Scientist: The target is a putative pre-16S rRNA nuclease from the FCB group.

Target sequence: MKMNSPGRILGIDYGTKRVGIAVSDPMQIIAQGISTLPNDGTLLKRIGDIISQMSVKEVVIGKPLKLDGKSGESADAVSNFAQRLRNTFHLKVIEWDERFTSTIAHRTQVELGIKKKARRNKENIDKLASQIILQSYLDSPRNS

Starting minibinder: DELERELEEQLRNAYQNHRDFARENFGDYDFDFDDPDRPPPDDSPVGRILRAAFDTYQRIRQKVREYRAAQ

Modelled complex:
């Protein structure tokens, strides 16, 4: 008898002001960016609501390592937040190295190609980044 | 069949963001992810990102069809 679905995975692009959110389908094939949340005191509650409403089984958060593999202040903030997620929700949280997914290259090219600052572009970029991070994880061999 | 329809709808919705991104960043550019013979040009930074998304879309669409065939 085949098990039903393995459950949805939540993808997170963690920023100091805004957090991009993506979710997978229950069969873990397709990542979809769904929202951008403020990074304030309501963040964990809002993430918890998504986890409950969508029956999330695992979380993936992008980790922006430097090109030489060393952590910087942004990567430390991500690791701290990942630990808060584990402590709060008791779910597996994967810190996914963005260098292996070329997401950093895509975000850099988008930022260099943007001719005008636009608030909508920032929100769309956050959603696209979370979707790219999650899709990269879904595409990897999931024996890690 | 209902799960397959849900997956196909989610795939289309997931790449609506890329269409919106293209429109916001170089105007009237509009391409059809469902036509595999018409990929976006990749001679600009935005075009390269959209070509990568287009290629990913085709691969995922094939995965969904293979999942259906195994039902």
């Amino acid at each position: 008898m085949k098990m039903n679905s393995p459950g949805r995975i939540l993808g997170i692009d963690y920023g100091t002001k805004r957090v991009g959110i993506a979710v997978s389908d229950p069969m873990q094939i397709i990542a979809q960016g769904i929202s951008t949340l403020p990074n304030d005191g309501t963040l964990l509650k809002r993430i918890g609501d998504i986890i409950s409403q969508m029956s999330v089984k695992e979380v993936v958060i992008g980790k922006p390592l430097k090109l030489d593999g060393k952590s910087g202040e942004s990567a430390d903030a991500v690791s701290n937040f990942a630990q808060r997620l584990r402590n709060t929700f008791h779910l597996k949280v994967i810190e996914w190295d963005e260098r292996f997914t070329s997401t950093i290259a895509h975000r850099t090219q988008v930022e260099l190609g943007i001719k005008k600052k636009a608030r909508r572009n920032k929100e769309n970029i956050d959603k696209l980044a979370s979707q790219i991070i999650l899709q990269s994880y879904l595409d990897s061999p999931r024996n890690s | 069949d209902e799960l397959e329809r849900e997956l196909e709808e989610q795939l289309r919705n997931a790449y609506q963001n890329h269409r919106d991104f293209a429109r916001e960043n170089f105007g009237d550019y509009d391409f059809d992810f469902d036509d595999p013979d018409r990929p976006p040009p990749d001679d600009s930074p935005v075009g390269r990102i959209l070509r990568a998304a287009f290629d990913t879309y085709q691969r995922i669409r094939q995965k969904v069809r293979e999942y259906r065939a195994a039902q």

Every structure and binding outcome here is computed rather than measured.

In the first round, does R59L compromise predicted recognition of the target?

Colleague: Yes, severely. Arg59, on the binder's second helix, forms a salt bridge with target Asp139. Leucine cannot pair with that charge, which may be why no reliable binding pose emerges.

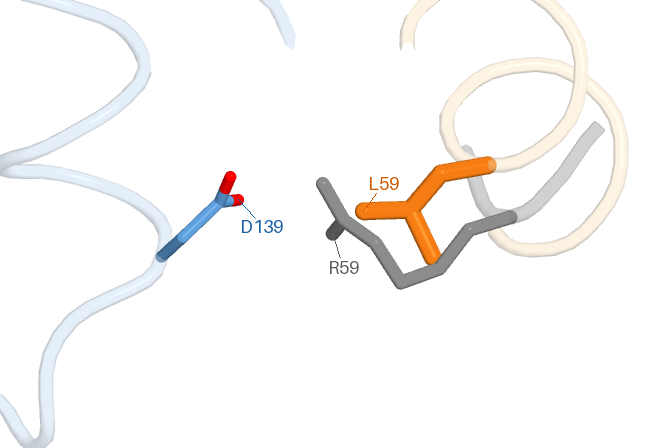
R59L overlaid on the earlier pose near target Asp139, with the old side chain gray, the new one orange and target residues blue. The close-ups each come from a single predicted structure, whose polar contacts are dashed; the text counts only contacts that most of the models share.

Scientist: Categorise A14M: affinity-enhancing, affinity-reducing or affinity-neutral.

Colleague: Affinity-reducing, by prediction. Ala14, on the binder's first helix, hydrogen-bonds through its backbone to target Gln131. Methionine leaves the pose uncertain, perhaps because so close an approach allows little bulk.

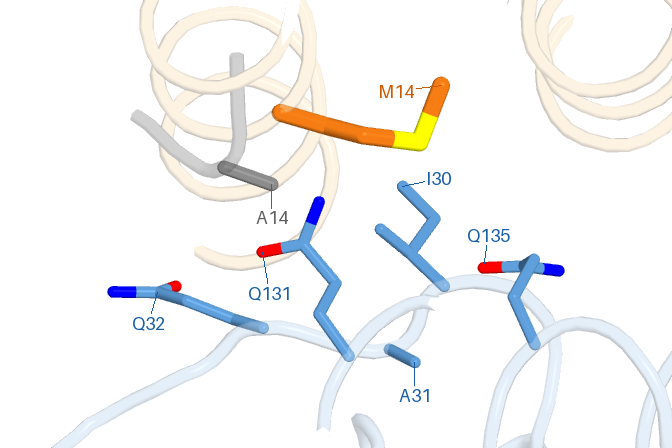
A14M near target Ile30, Gln32, Gln131 and Gln135.

Scientist: Does the Q10E variant gain or lose affinity?

Colleague: It loses much of its predicted affinity and has no dependable pose. The binder's Gln10, on the first helix, lies against target Asp25 and Gln32. Glutamate keeps the shape but adds a negative charge, which Asp25 probably repels.

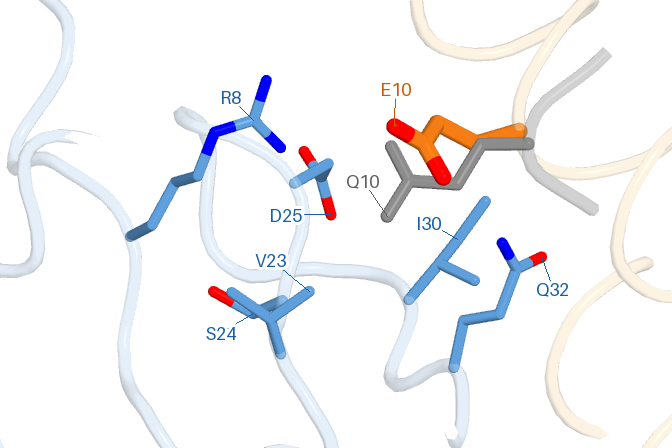
Q10E near target Asp25, Ile30 and Gln32.

Scientist: What is the binding consequence of N25F?

Colleague: None, as modelled. Asn25, late in the binder's first helix, only grazes target Ile114 and Asn121. Phenylalanine rests against target Lys117 instead, for no apparent benefit.

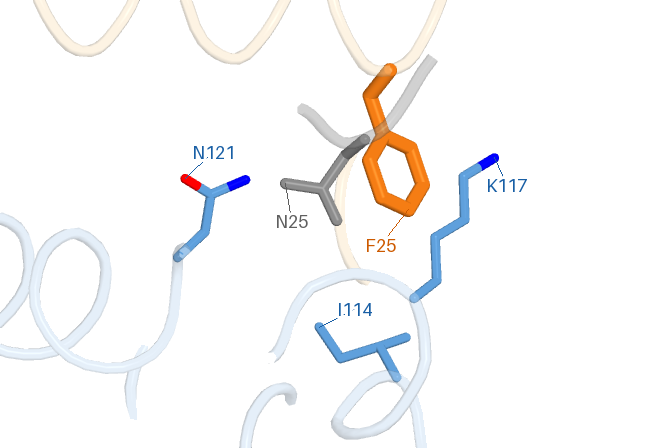
N25F near target Ile114, Lys117 and Asn121.

Scientist: Up, down or flat: binding after A14L?

Colleague: Sharply down in the prediction, with no trustworthy pose. Like methionine, leucine probably crowds the spot where the binder's backbone meets target Gln131, and its branched side chain may be harder to accommodate.

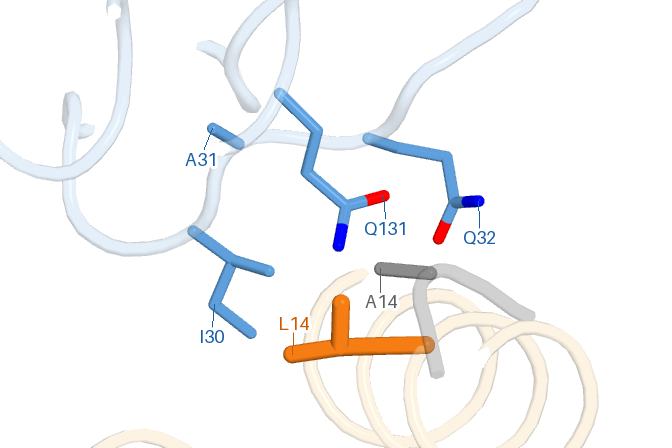
A14L near target Ile30, Ala31, Gln32 and Gln131.

Scientist: Does E24Q compromise recognition?

Colleague: No, predicted recognition improves, and this becomes the working design. On the binder's first helix, Glu24 forms a salt bridge with target Arg120, touches Asn121 and hydrogen-bonds to Asn124. Glutamine gives up the bridge, keeps the Asn124 bond and adds a backbone hydrogen bond with Asn121. Binder Asn25 also bonds to that residue, although binder Arg59 loses its bridge. An amide may suit these neutral polar partners better.

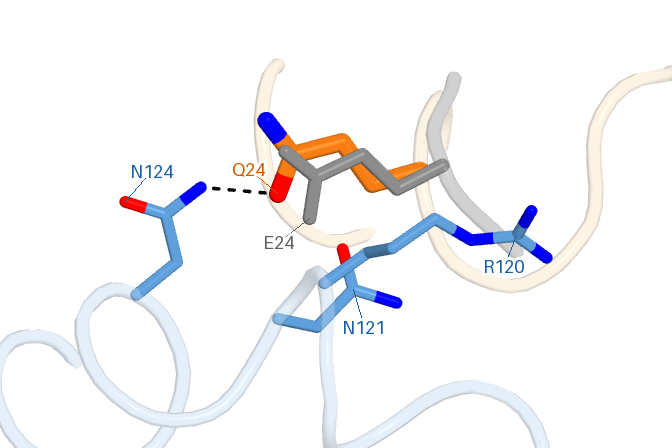
E24Q near target Arg120, Asn121 and Asn124.

Scientist: How would you categorise L3Q?

Colleague: Affinity-neutral, by prediction, so the working design keeps leucine. Near the binder's N-terminus, Leu3 nestles against target Met27, which glutamine hardly reaches. Binder Arg59 regains its bridge and Ile60 meets target Ile30, possibly compensating.

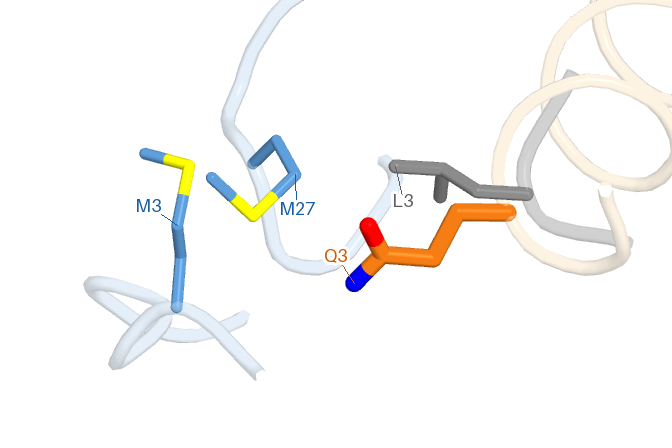
L3Q near target Met3 and Met27.

Scientist: Tell me whether Q10R gains or loses affinity.

Colleague: Neither; predicted affinity is about unchanged. Binder Gln10 lies against target Asp25 and Ile30. Arginine keeps the Ile30 contact and hydrogen-bonds to target Gln32, but approaches the target's positively charged Arg8. The pose shifts, costing binder Ala14 and Asn17 their hydrogen bonds while His18 gains one. These effects may cancel, and glutamine stays.

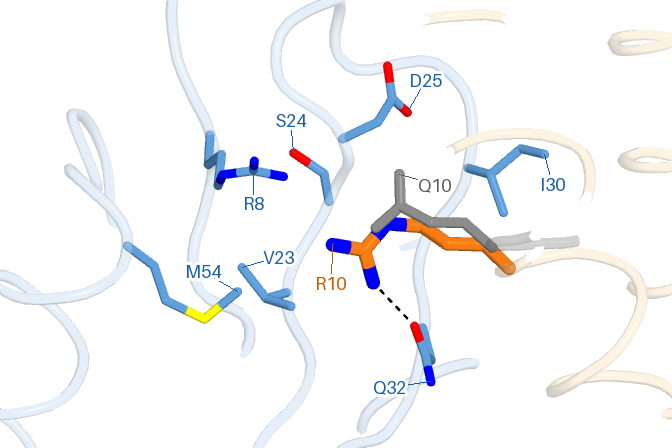
Q10R near target Arg8, Asp25, Ile30 and Gln32.

Scientist: A verdict on the effect of N25Y?

Colleague: Decline, as modelled. In the working design, Asn25 hydrogen-bonds to target Asn121. Tyrosine loses that bond and only brushes target Lys117, while the binder shifts and its Asn17 loses its bonds to target Gly33 and Gln131. Phenylalanine displaced an asparagine that had no such bond yet, which might explain why it was tolerated.

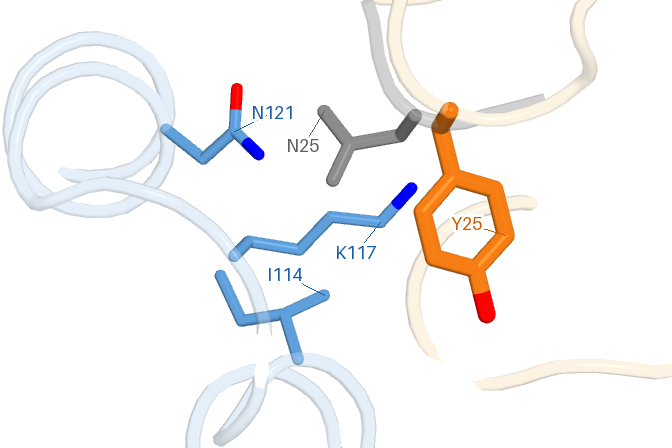
N25Y near target Ile114, Lys117 and Asn121.

Scientist: Is binding up, down or flat after N13D?

Colleague: Far down, the prediction says, with no credible pose. Asn13, on the binder's first helix, rests on target Gln32. Aspartate adds charge and removes a hydrogen-bond donor, either of which could matter, though that one contact hardly explains so large a loss.

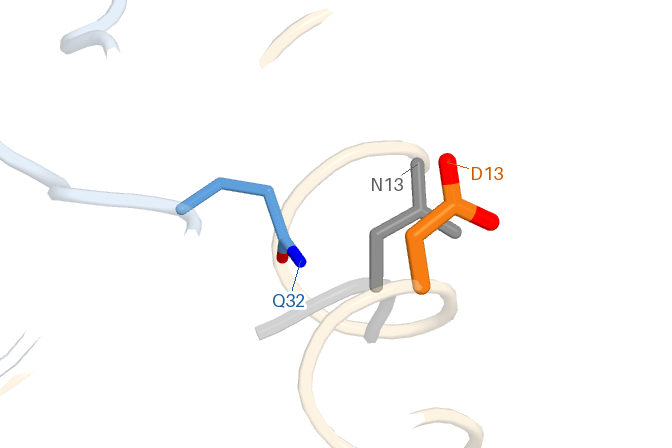
N13D near target Gln32.

Scientist: Does F26L compromise recognition?

Colleague: Yes, predicted recognition suffers. Neither residue touches the target consistently from this end of the binder's first helix. Yet the pose moves, and binder Asn13, Asn17 and His18 each lose a contact while others form. The ring may support the binder's own fold.

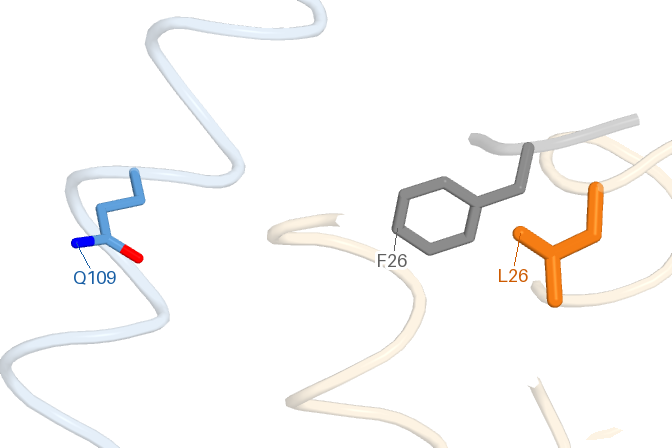
F26L near target Gln109.

Scientist: Which category fits E6W?

Colleague: Strongly affinity-reducing, by prediction, with no well-defined pose. Glu6, early in the binder's first helix, forms a salt bridge with target Arg8. Tryptophan removes the charge and adds a bulky ring, and either could be responsible.

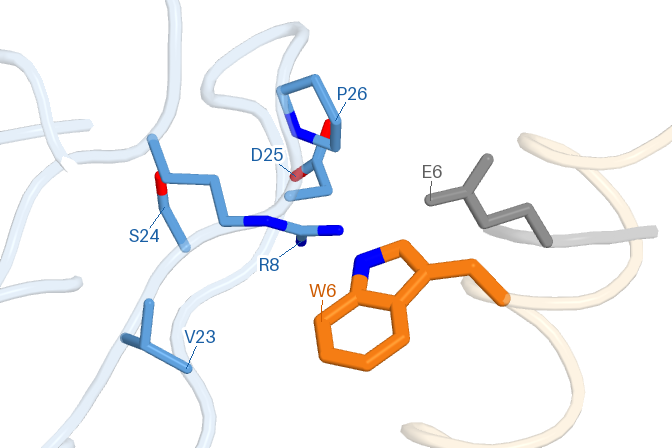
E6W near target Arg8, Asp25 and Pro26.

Scientist: Does V46P gain or lose affinity?

Colleague: It gains predicted affinity and becomes the working design. Neither residue makes a lasting target contact here, at the start of the binder's second helix. Elsewhere, binder Gln10 gains hydrogen bonds to the backbone of target Val23 and Ile30, and binder Leu3 meets target Pro26, although binder Gln24 and Asn25 each lose a hydrogen bond. Proline often suits a helix's first turn, so it may help by stiffening the binder.

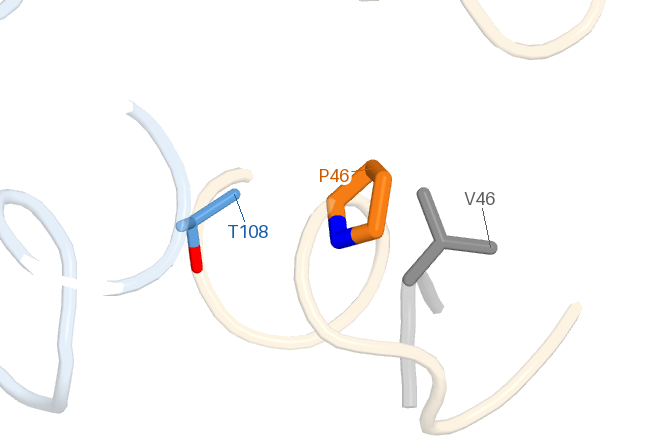
V46P near target Thr108.

Scientist: And P45F?

Colleague: Decline, and a steep one in the model. Binder Pro45, also opening the second helix, just skims target Glu111. Phenylalanine finds no steady partner, and binder Gln24 stops resting on target Asn121. Such small contact changes explain little; proline's rigidity may be what matters.

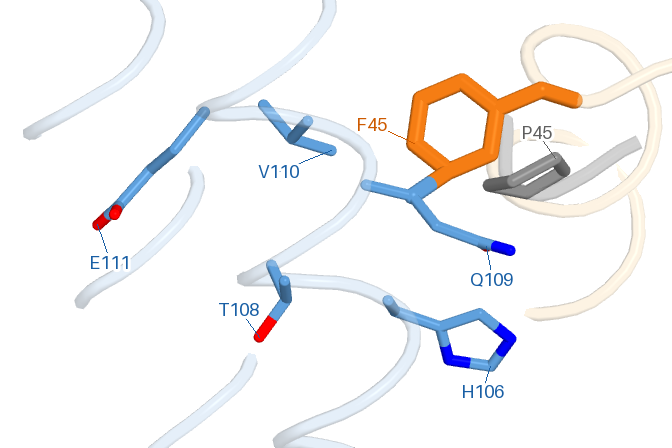
P45F near target His106, Gln109, Val110 and Glu111.

Scientist: Up, down or flat after R48K?

Colleague: Up, by prediction, so lysine joins the working design. Arg48, on the binder's second helix, scarcely reaches target Ile104, and lysine has no regular contact. However, binder Phe21 and Pro46 now settle against target Val110, and binder Pro45 against target His106. The smaller side chain may permit closer packing while keeping the charge.

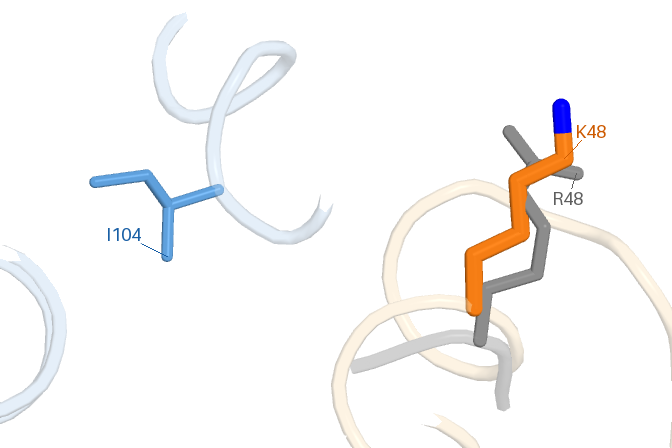
R48K near target Ile104.

Scientist: Does F21L compromise recognition?

Colleague: Yes, badly, as predicted. Phe21, on the binder's first helix, covers the target's hydrophobic Val110, Ile125 and Leu128. Leucine keeps only Ile125 of these and touches target Asn124. The pose shifts, and binder Gln10 and Ala14 lose their hydrogen bonds. Leucine seems too small to span the patch.

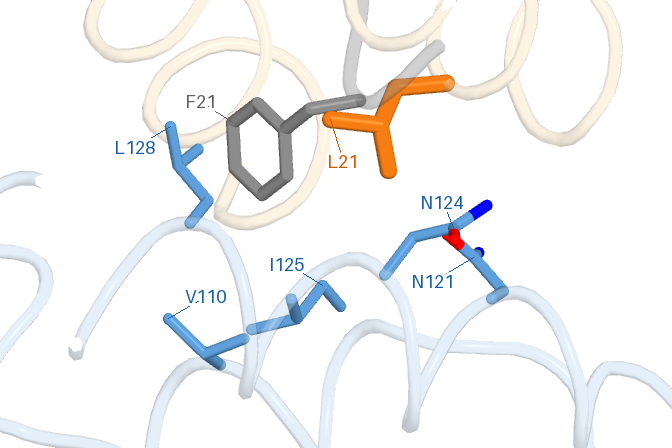
F21L near target Val110, Asn124, Ile125 and Leu128.

Scientist: How do you categorise Q10M?

Colleague: Affinity-reducing, in the prediction. Methionine fits against target Ser24, Asp25 and Ile30, but cannot reproduce glutamine's hydrogen bonds to the backbone of target Val23 and Ile30. Binder Tyr57 also loses its bond to target Gln131. With the glutamate and arginine results, this suggests the site prefers a hydrogen-bond donor without negative charge.

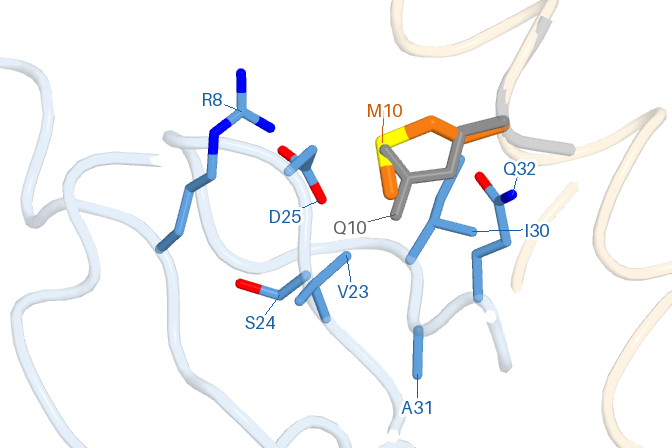
Q10M near target Val23, Ser24, Asp25 and Ile30.

Scientist: Which design is best overall?

Colleague: The one carrying E24Q, V46P and R48K. Its predicted binding is far better than the starting design's, and its interface is modelled with confidence.

Final sequence: DELERELEEQLRNAYQNHRDFARQNFGDYDFDFDDPDRPPPDDSPPGKILRAAFDTYQRIRQKVREYRAAQ

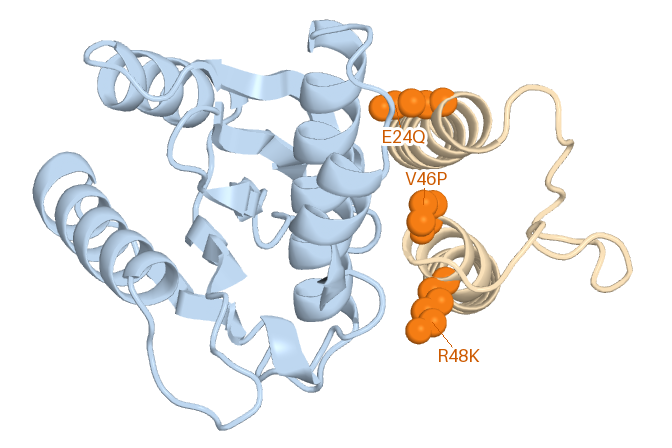
The final complex, with the target pale blue, the binder pale orange and the side chains that differ from the start as orange spheres.

Scientist: What does this target want from a binder?

Colleague: The predictions favor a first helix with an acidic Glu6 facing target Arg8, a donor such as Gln10 reaching the target backbone, a small Ala14 beside target Gln131, and a large aromatic Phe21 across target Val110, Ile125 and Leu128. Neutral amides suit binder position 13, by target Gln32, and positions 24 and 25, by target Asn121. Binder Asn17 and His18 add hydrogen bonds to target Gln131, though neither was varied.

On the second helix, they favor prolines at 45 and 46, lysine at 48 and Arg59 opposite target Asp139. Binder Leu7 and Ile60, also unvaried, supply hydrophobic packing against target Ile30.

They disfavor negative charge at binder positions 10 and 13, methionine at 10, bulk at 14, tryptophan at 6, tyrosine at 25, phenylalanine at 45, and leucine at 21, 26 or 59. Positions that hardly touch the target deserve attention too, since replacements there can change the predicted fit of the whole binder.